The binder covers a surface of β-strands and adjoining loops on a DUF1934 domain-containing protein from Oscillospiraceae. Hydrophobic and aromatic side chains share this surface with polar groups and acidic loops.

Target sequence: MEKQVFINIEGSHSGPEDSYSSQTNTQGVLRLLENGYELSYEEPDDELKGCVTTLLIEDGGLVTMTRDGAYTTQMVMERGQRHVCHYATPFGDMLLGIFAKKVESSVTEDGGELLLHYTIDVNADLASSNELKITVSGQ

Starting minibinder, 86 residues: MKLVYEKEKKYELEGFSVREILRVYKDENGKFIFELEIQIKNKKSEKELKARSDFDPSSDFRELVPIYWVIARQQVEKYIKKELEQ

Predicted structure:
């Protein structure tokens, strides 16, 4: 089962020197899977056209965020666990630690909310603290 | 390309003068390109690192800025540690 949905994304991000908030409204596709849900959307900003974000929301509480552009990044989020994400840079492939403090979903085929609180580190040096609230609703 | 972010940091560490510059450009296709320039020197030595990533177009380049600053500091600390061990 697959349906078009409205998506609101509220973000709060902080680093050592900067913090910022964001809000995005877009449309995407919600798919029912055997063991969860898949939410996908294209970035609505004209400056970021062609970037597709996919959220795989598994019944066991694992959420995988994939962003596809010139390169693909994949962040695995599991409450209380640190997962490693590969990130290519000119200084070599970096290993980013993604530690999720909160992964909570009420998303069903009728919509709902996904709350993600996570930190990103580079070799255990904290780079950012991030909070995302993603709200899915029917058209 | 259009310059959308530029910040310079200057500091002293272990007797070295350090200058870090992070620039972010946006190309015609809307993709972000990160350019990191690092200069490290003291009375004895000088090192320059300059590198450019061909993007990943996350929804907002600001999500990646703090990661690049940590990478920059790690490169600085790595170089200084090596120089002090000689």
């Amino acid at each position: 089962m697959e349906k078009q949905v409205f998506i609101n994304i509220e973000g709060s991000h902080s680093g050592p020197e900067d913090s910022y908030s964001s809000q995005t409204n877009t449309q995407g596709v919600l798919r029912l899977l055997e063991n969860g849900y898949e939410l996908s959307y294209e970035e609505p900003d004209d400056e970021l056209k062609g970037c597709v974000t996919t959220l795989l929301i598994e019944d066991g509480g694992l959420v995988t965020m994939t962003r596809d552009g010139a390169y693909t990044t994949q962040m695995v989020m599991e409450r209380g666990q640190r997962h490693v994400c590969h990130y290519a840079t000119p200084f070599g492939d970096m290993l980013l630690g993604i530690f999720a403090k909160k992964v909570e979903s009420s998303v069903t085929e009728d919509g709902g909310e996904l709350l993600l609180h996570y930190t990103i580190d580079v070799n255990a040096d904290l780079a950012s603290s991030n909070e995302l609230k993603i709200t899915v609703s029917g058209q | 390309m259009k310059l959308v972010y530029e910040k310079e940091k200057k500091y002293e560490l272990e007797g070295f003068s350090v200058r870090e510059i992070l620039r972010v450009y946006k190309d015609e296709n809307g993709k972000f390109i990160f350019e990191l320039e690092i200069q490290i020197k003291n009375k004895k030595s000088e090192k320059e690192l300059k590198a450019r990533s061909d993007f990943d177009p996350s929804s907002d380049f600001r999500e990646l800025v703090p990661i690049y600053w940590v990478i920059a500091r790690q490169q600085v600390e790595k170089y200084i540690k090596k120089e002090l061990e000689q």

The starting binder's helix lies against target residues including Tyr87, Met94, Leu96, Ile120 and Val122, while its strands reach the loops around the target's Glu17 and Phe91. All structures and effects here come from a prediction model, so real binding may differ. Each candidate is made from the best design so far and compared with it.

## Candidate 1: E63N

E63N is expected to hurt binding. The binder's Glu63, in the helix, forms a salt bridge with the target's Arg67 and a backbone hydrogen bond to its Tyr20. Neutral Asn63 hydrogen-bonds to the target's His13 and Tyr20, which may not make up for the lost charge pair. The starting design stays.

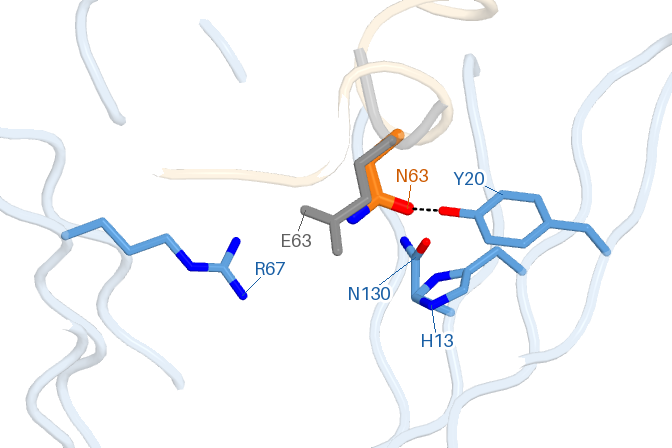
E63N, with the old side chain in gray, the new one in orange and target residues His13, Tyr20, Arg67 and Asn130 in blue. The close-ups each come from a single predicted structure, whose polar contacts are dashed; some don't hold up in repeat predictions, and the text doesn't count them.

## Candidate 2: K7Y and P66V

With K7Y and P66V, predicted binding is greatly reduced. Beforehand, the binder's Lys7, in the first strand, pairs with the target's Glu17, and its helical Pro66 rests against the target's Ala127 and Ser128. Afterwards the model cannot place the binder reliably, so neither substitution can be singled out. Both are dropped.

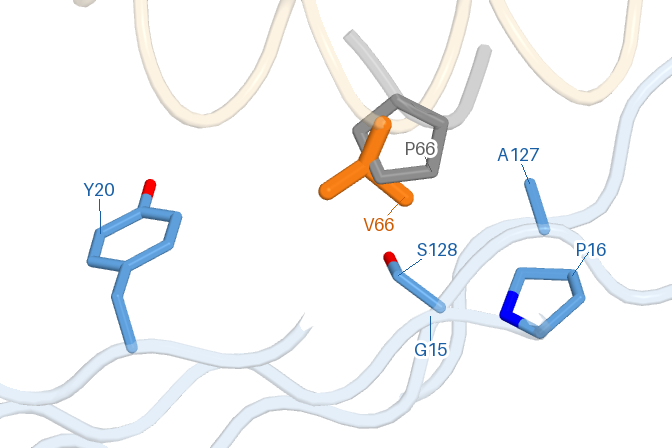
P66V beside target residues Gly15, Pro16, Tyr20, Ala127 and Ser128.

## Candidate 3: V70L

V70L is predicted to be severely damaging. The binder's Val70 sits in the helix against the target's Val122 and Ala127, and with leucine no trustworthy complex emerges. Both side chains are hydrophobic, so the likely problem is shape, with the longer leucine overfilling a snug site. Valine stays.

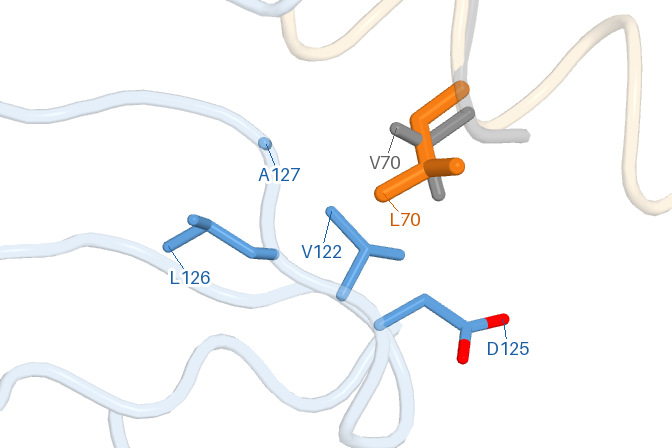
V70L near target residues Val122, Asp125, Leu126 and Ala127.

## Candidate 4: S53Q

S53Q is predicted to be tolerated, with no clear gain. Like serine, glutamine in the binder's fourth strand contacts the target's Pro90, and it also hydrogen-bonds to the backbone of the target's Ala88. The binder's Leu64 meanwhile loses touch with the target's Tyr87, so gains and losses may cancel. Serine is retained.

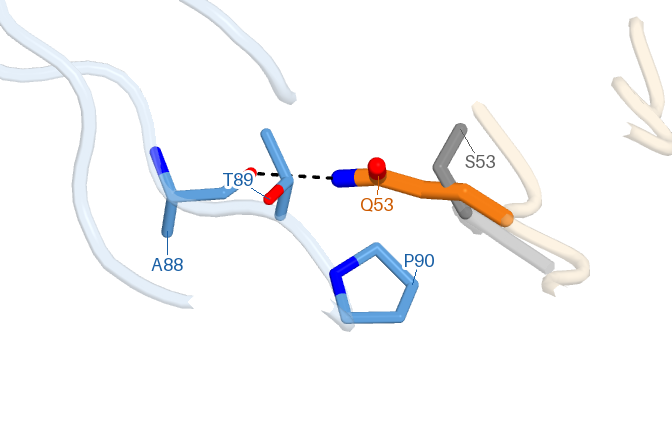
S53Q alongside target residues Ala88, Thr89 and Pro90.

## Candidate 5: F55E and P66S

Together, F55E and P66S are expected to enhance affinity. The binder's Phe55, in the fourth strand, only grazes the target's Ala70 and Tyr71, whereas Glu55 hydrogen-bonds to the target's Tyr87. In the helix, Ser66 trades proline's contacts with the target's Ala127 and Ser128 for a hydrogen bond to its His13.

The binder's Tyr5 and Lys7 also gain hydrogen bonds to the target's Asp18 and Glu17 backbone, respectively, while some contacts with the target's Glu47, Leu48 and Ala70 lapse. Either substitution could be responsible for the benefit. Both are carried forward in the best design so far.

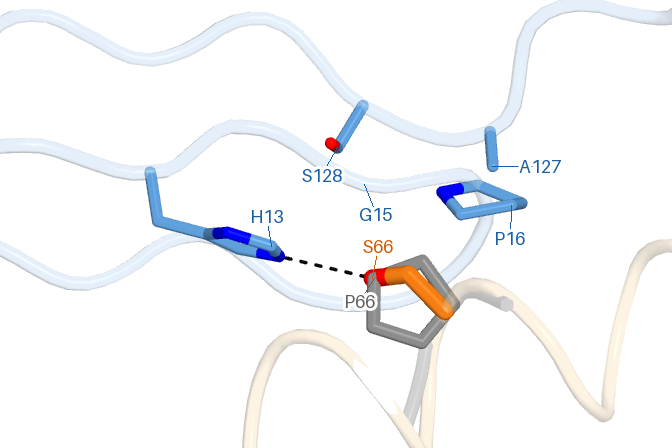
P66S among target residues His13, Gly15, Pro16, Ala127 and Ser128.

## Candidate 6: K26R

Predicted binding is essentially unchanged by K26R. The binder's Lys26, in the second strand, hydrogen-bonds to the backbone of the target's Asp46, while arginine merely brushes that residue and Glu47. The positive charge remains near this acidic loop, and the particular bond appears dispensable. The substitution is not kept.

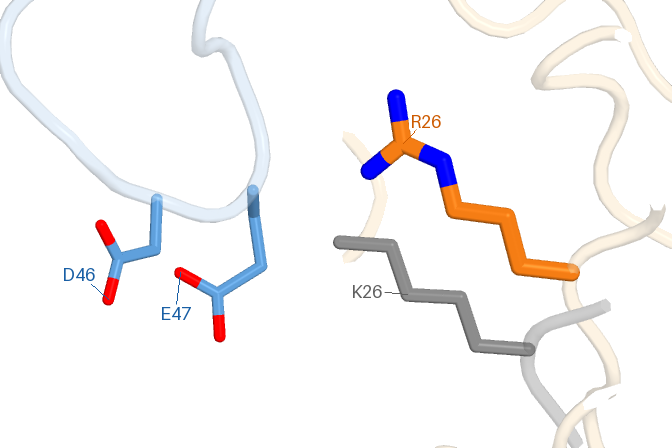
K26R next to target residues Asp46 and Glu47.

## Candidate 7: K7Y

On its own, K7Y is expected to reduce affinity. The binder's Lys7 now forms a salt bridge with the target's Asp18 and a hydrogen bond to the backbone of its Glu17. Tyrosine still leans on Glu17 but makes neither bond, suggesting that this acidic loop prefers a positive partner. Lysine stays. K7Y may also have contributed to candidate 2's result, although the background differs.

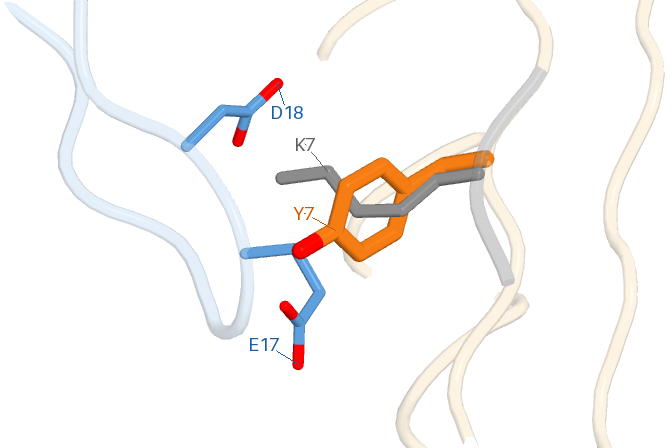
K7Y facing target residues Glu17 and Asp18.

## Candidate 8: L64V and V65Y

L64V with V65Y is expected to hurt binding badly. In the binder's helix, Leu64 lies against the target's Tyr87 and Val65 scarcely reaches its Asp18. The altered binder has no dependable placement. A shortened hydrophobic contact or crowding by tyrosine could be responsible, but the two cannot be separated. Neither is kept.

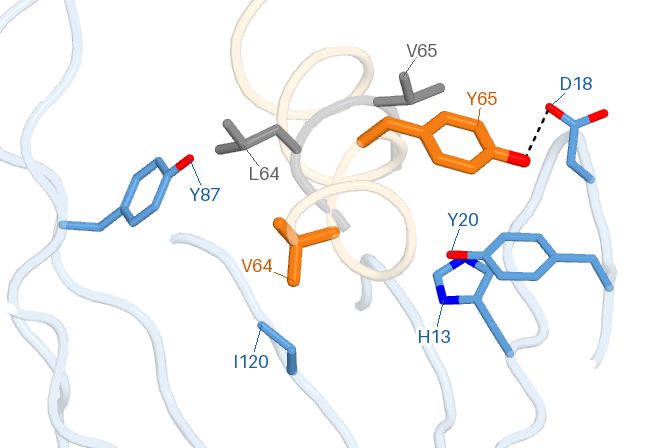
V65Y and L64V with target residues His13, Asp18, Tyr20, Tyr87 and Ile120.

## Candidate 9: E63N

In the current background, E63N is predicted to be advantageous. The binder's Glu63 no longer pairs with the target's Arg67, and instead hydrogen-bonds to its His13, Ser128 and Asn130 beside Ile120. Asn63 keeps those bonds and the Ile120 contact. The binder's Ser58 also gains contact with the target's Arg67, and its Glu55 settles against the target's Tyr87.

A neutral amide plausibly suits this partly hydrophobic site better than a charge without a salt bridge. That would explain the reversal from candidate 1, where there was a salt bridge to lose. Asn63 joins Glu55 and Ser66 in the best design so far.

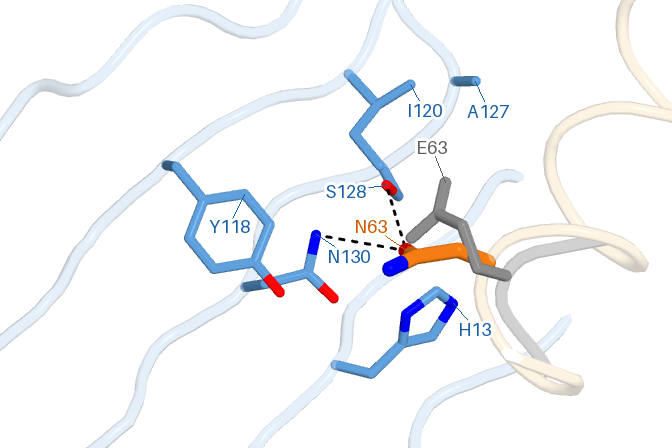
E63N amid target residues His13, Tyr118, Ile120, Ala127, Ser128 and Asn130.

## Candidate 10: A51G and R62Y

A51G and R62Y leave predicted binding about the same. Glycine in the binder's fourth strand gives up most of alanine's contact with the target's Pro90 and Phe91. In the helix, Tyr62 reproduces arginine's contacts with the target's His13 and Tyr20, including a backbone hydrogen bond to His13 that needs no particular side chain. Opposing effects could be hidden in the pair, which is not adopted.

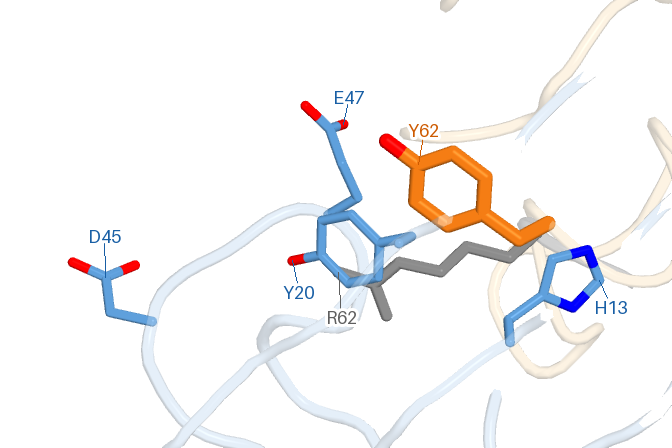
R62Y with target residues His13, Tyr20, Asp45 and Glu47.

## Candidate 11: S66R

S66R is expected to reduce affinity sharply. The binder's Ser66 hydrogen-bonds to the target's His13. Arginine loses that bond, spreads across the target's Ser14, Gly15, Ala127 and Ser128, and forms a salt bridge with its Asp18. The binder's Tyr5 and Lys7 lose their hydrogen bonds to the Glu17–Asp18 loop, so the new contacts seem to come at the expense of more useful ones. Serine stays.

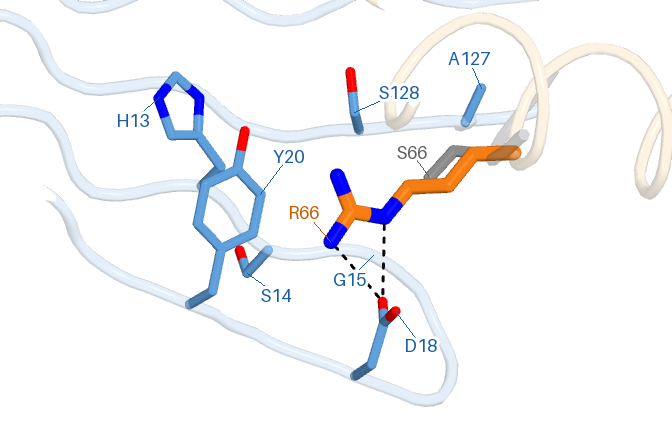
S66R and target residues His13, Ser14, Gly15, Asp18, Tyr20, Ala127 and Ser128.

## Candidate 12: Q74H

Predicted binding is reduced with Q74H. From the binder's helix, Gln74 hydrogen-bonds to the target's Asn123, Asp125 and Val122 backbone. Histidine touches Val122 and Asp125 but keeps only the bond to Asp125. Its rigid ring probably cannot match the reach of a flexible amide, and glutamine is retained.

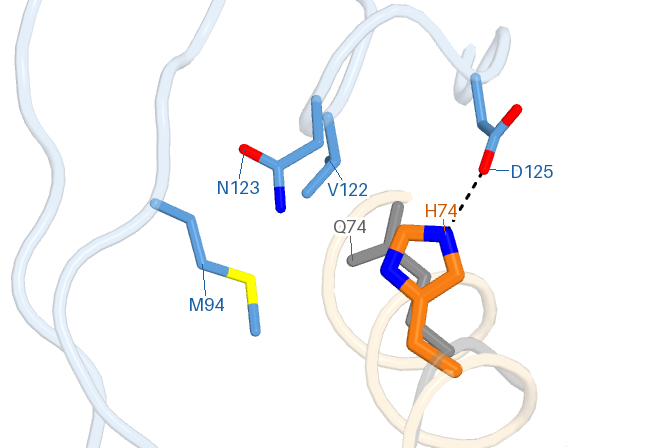
Q74H near target residues Met94, Val122, Asn123 and Asp125.

## Candidate 13: S58W and S66E

The combination of S58W and S66E is predicted to be damaging. In a binder loop, Ser58 contacts the target's Arg67 and hydrogen-bonds to its Tyr71 backbone, whereas tryptophan lies against the target's Thr73, Met75 and Leu96.

The binder's Glu66 exchanges the bond to the target's His13 for bonds to its Glu17 and Asp18 backbone, bringing like charges close at Glu17. The binder's Tyr5 and Lys7 again lose hydrogen bonds to that loop. Repulsion may contribute, but neither substitution is isolated, and both are discarded.

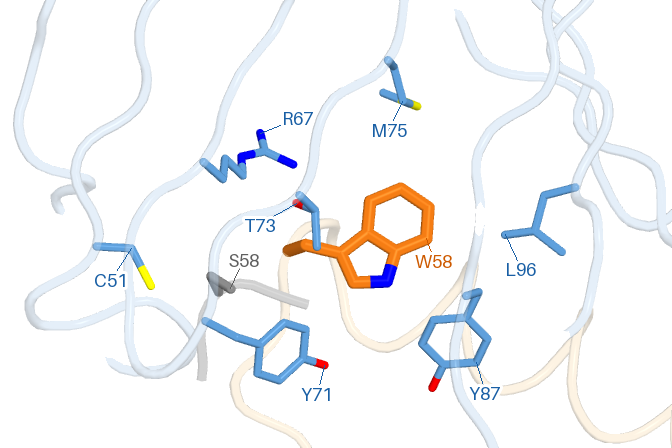
S58W with target residues Cys51, Arg67, Tyr71, Thr73, Met75, Tyr87 and Leu96.

## Candidate 14: S66N

A large drop in affinity is expected from S66N. The binder's Asn66 hydrogen-bonds to the target's Asp18 backbone instead of its His13. The binder also loses the salt bridge from Lys7 to Asp18 and the backbone bond from Arg62 to His13. Like arginine and glutamate, asparagine engages the acidic loop and disturbs neighbouring bonds, suggesting that serine's short reach matters. Serine remains.

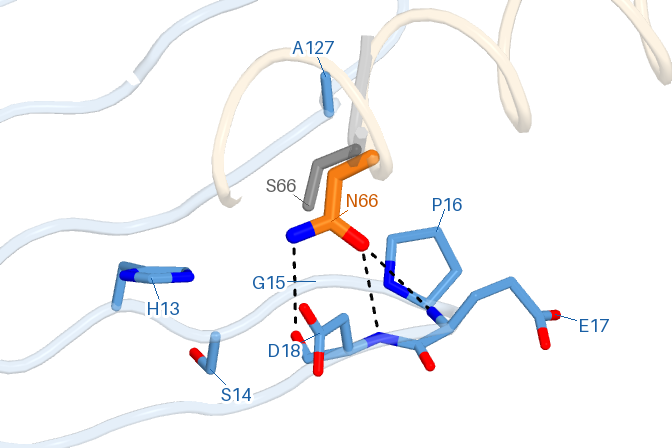
S66N beside target residues His13, Ser14, Gly15, Pro16, Glu17, Asp18 and Ala127.

## Candidate 15: R52F

R52F is predicted to be tolerated without benefit. Arginine and phenylalanine at this position in the binder's fourth strand both make only marginal contact with the target's Pro90, which probably explains why such different chemistry matters so little. The substitution is not carried forward.

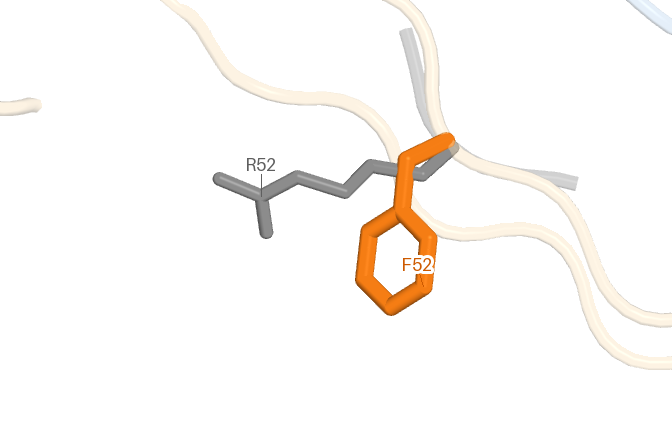
R52F, with no target residue close enough to be drawn.

## Candidate 16: E55N and W69F

Predicted binding is much reduced by E55N with W69F. The binder's Glu55 lies against the target's Tyr87 and hydrogen-bonds to it, while Asn55 bonds to the target's Ala88 backbone instead. In the helix, Phe69 contacts the target's Glu17 as tryptophan did. The binder's Tyr68 gains a bond to Tyr87, but its Lys26 and Asp56 lose bonds to the backbone of the target's Glu47 and Tyr71. Position 55 changes more visibly, though either substitution could be responsible. Both are dropped.

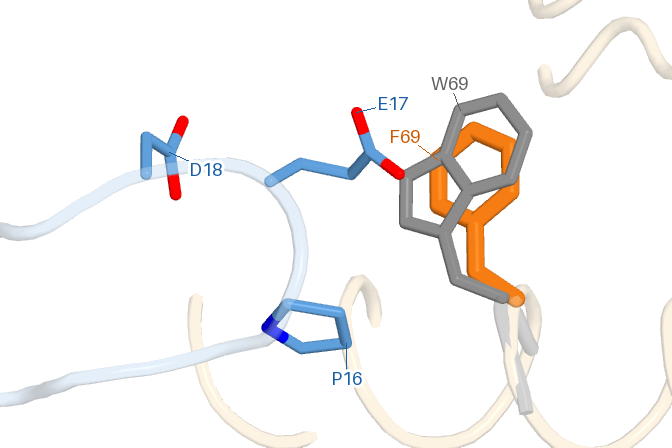
W69F next to target residues Pro16, Glu17 and Asp18.

## Candidate 17: F61Y and I71L

F61Y together with I71L is expected to hurt binding. In the binder's helix, Tyr61 keeps phenylalanine's contact with the target's Glu47, and Leu71 keeps isoleucine's contacts with the target's Phe91 and Met94 while adding Thr89. These contacts do not explain the result, although losses elsewhere, including the bond from the binder's Arg62 to the target's His13, hint at a shifted fit. Neither is kept.

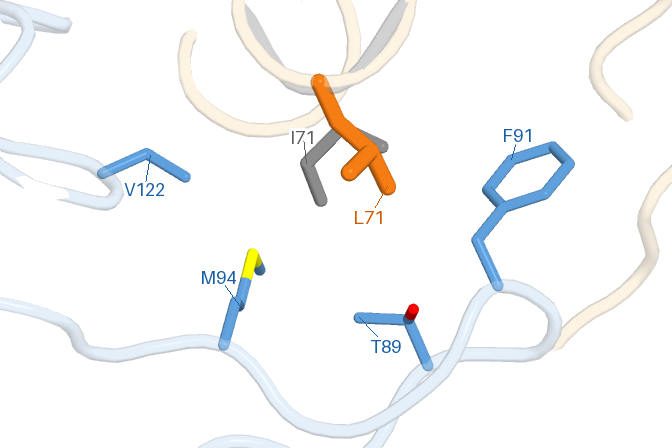
I71L among target residues Thr89, Phe91, Met94 and Val122.

## Candidate 18: L64N

L64N is expected to reduce affinity. The binder's Leu64 rests against the target's Tyr87, whereas asparagine finds no lasting partner. The binder's Asp56 also loses contacts with the target's Ala70 and Tyr71. The aromatic ring seems to favor a hydrophobic neighbour of leucine's reach, which is consistent with candidate 8. Leucine stays.

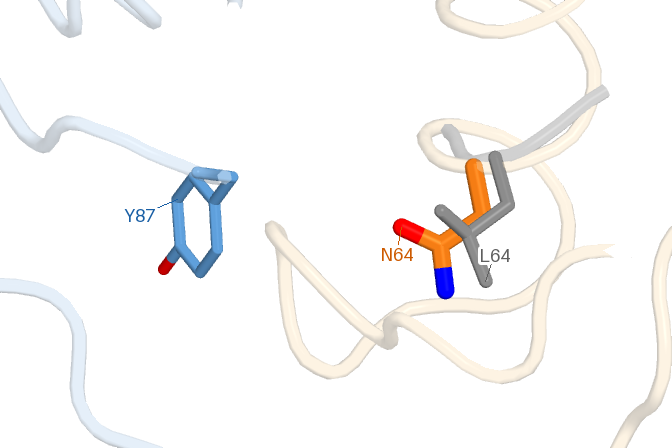
L64N opposite target residue Tyr87.

## The final design and what the target favors

The best design overall is candidate 9, carrying F55E, E63N and P66S. Its predicted binding is greatly improved over the start, and its interface is modelled with confidence.

Final sequence: MKLVYEKEKKYELEGFSVREILRVYKDENGKFIFELEIQIKNKKSEKELKARSDEDPSSDFRNLVSIYWVIARQQVEKYIKKELEQ

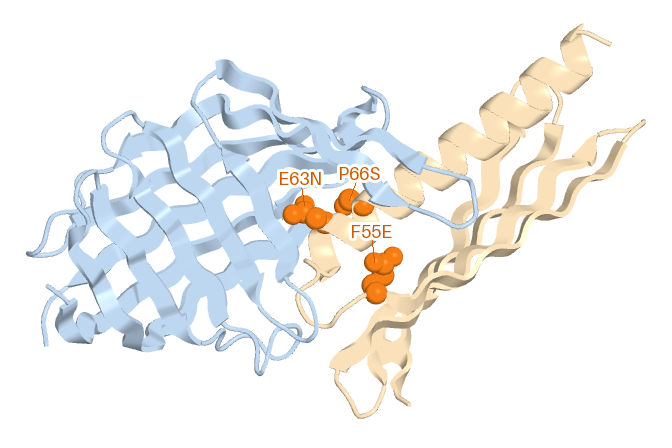
The final complex, with the target in pale blue, the binder in pale orange and side chains that differ from the start as orange spheres.

The predictions favor a helix with closely fitted hydrophobic side chains. The binder's Leu64 and Tyr68 meet the target's Tyr87, its Ile67 covers the target's Leu96, Ile120 and Val122, and its Ile71 meets the target's Phe91 and Met94. The binder's Val70 fits against the target's Val122 and Ala127, where even leucine is strongly disfavored.

Around this core, the predictions favor polar groups of the right length. On the binder, these are a small Ser66 for the target's His13, a neutral Asn63 for its His13, Ser128 and Asn130, and a flexible Gln74 for its Val122 backbone, Asn123 and Asp125. The binder's Lys7 supplies positive charge to the target's Glu17–Asp18 loop. Its Glu55 bonds to the target's Tyr87, although that substitution is never tested alone.

Binder positions 26, 52 and 53 accept the alternatives tried without predicted gain. The changes to avoid are longer side chains in place of Ser66, extra bulk at 70, a polar residue at 64, a ring at 74 and loss of the charge at 7. Asparagine at 63 is favored only in the design with Glu55 and Ser66, so a substitution's predicted value can reverse when the surrounding interface changes.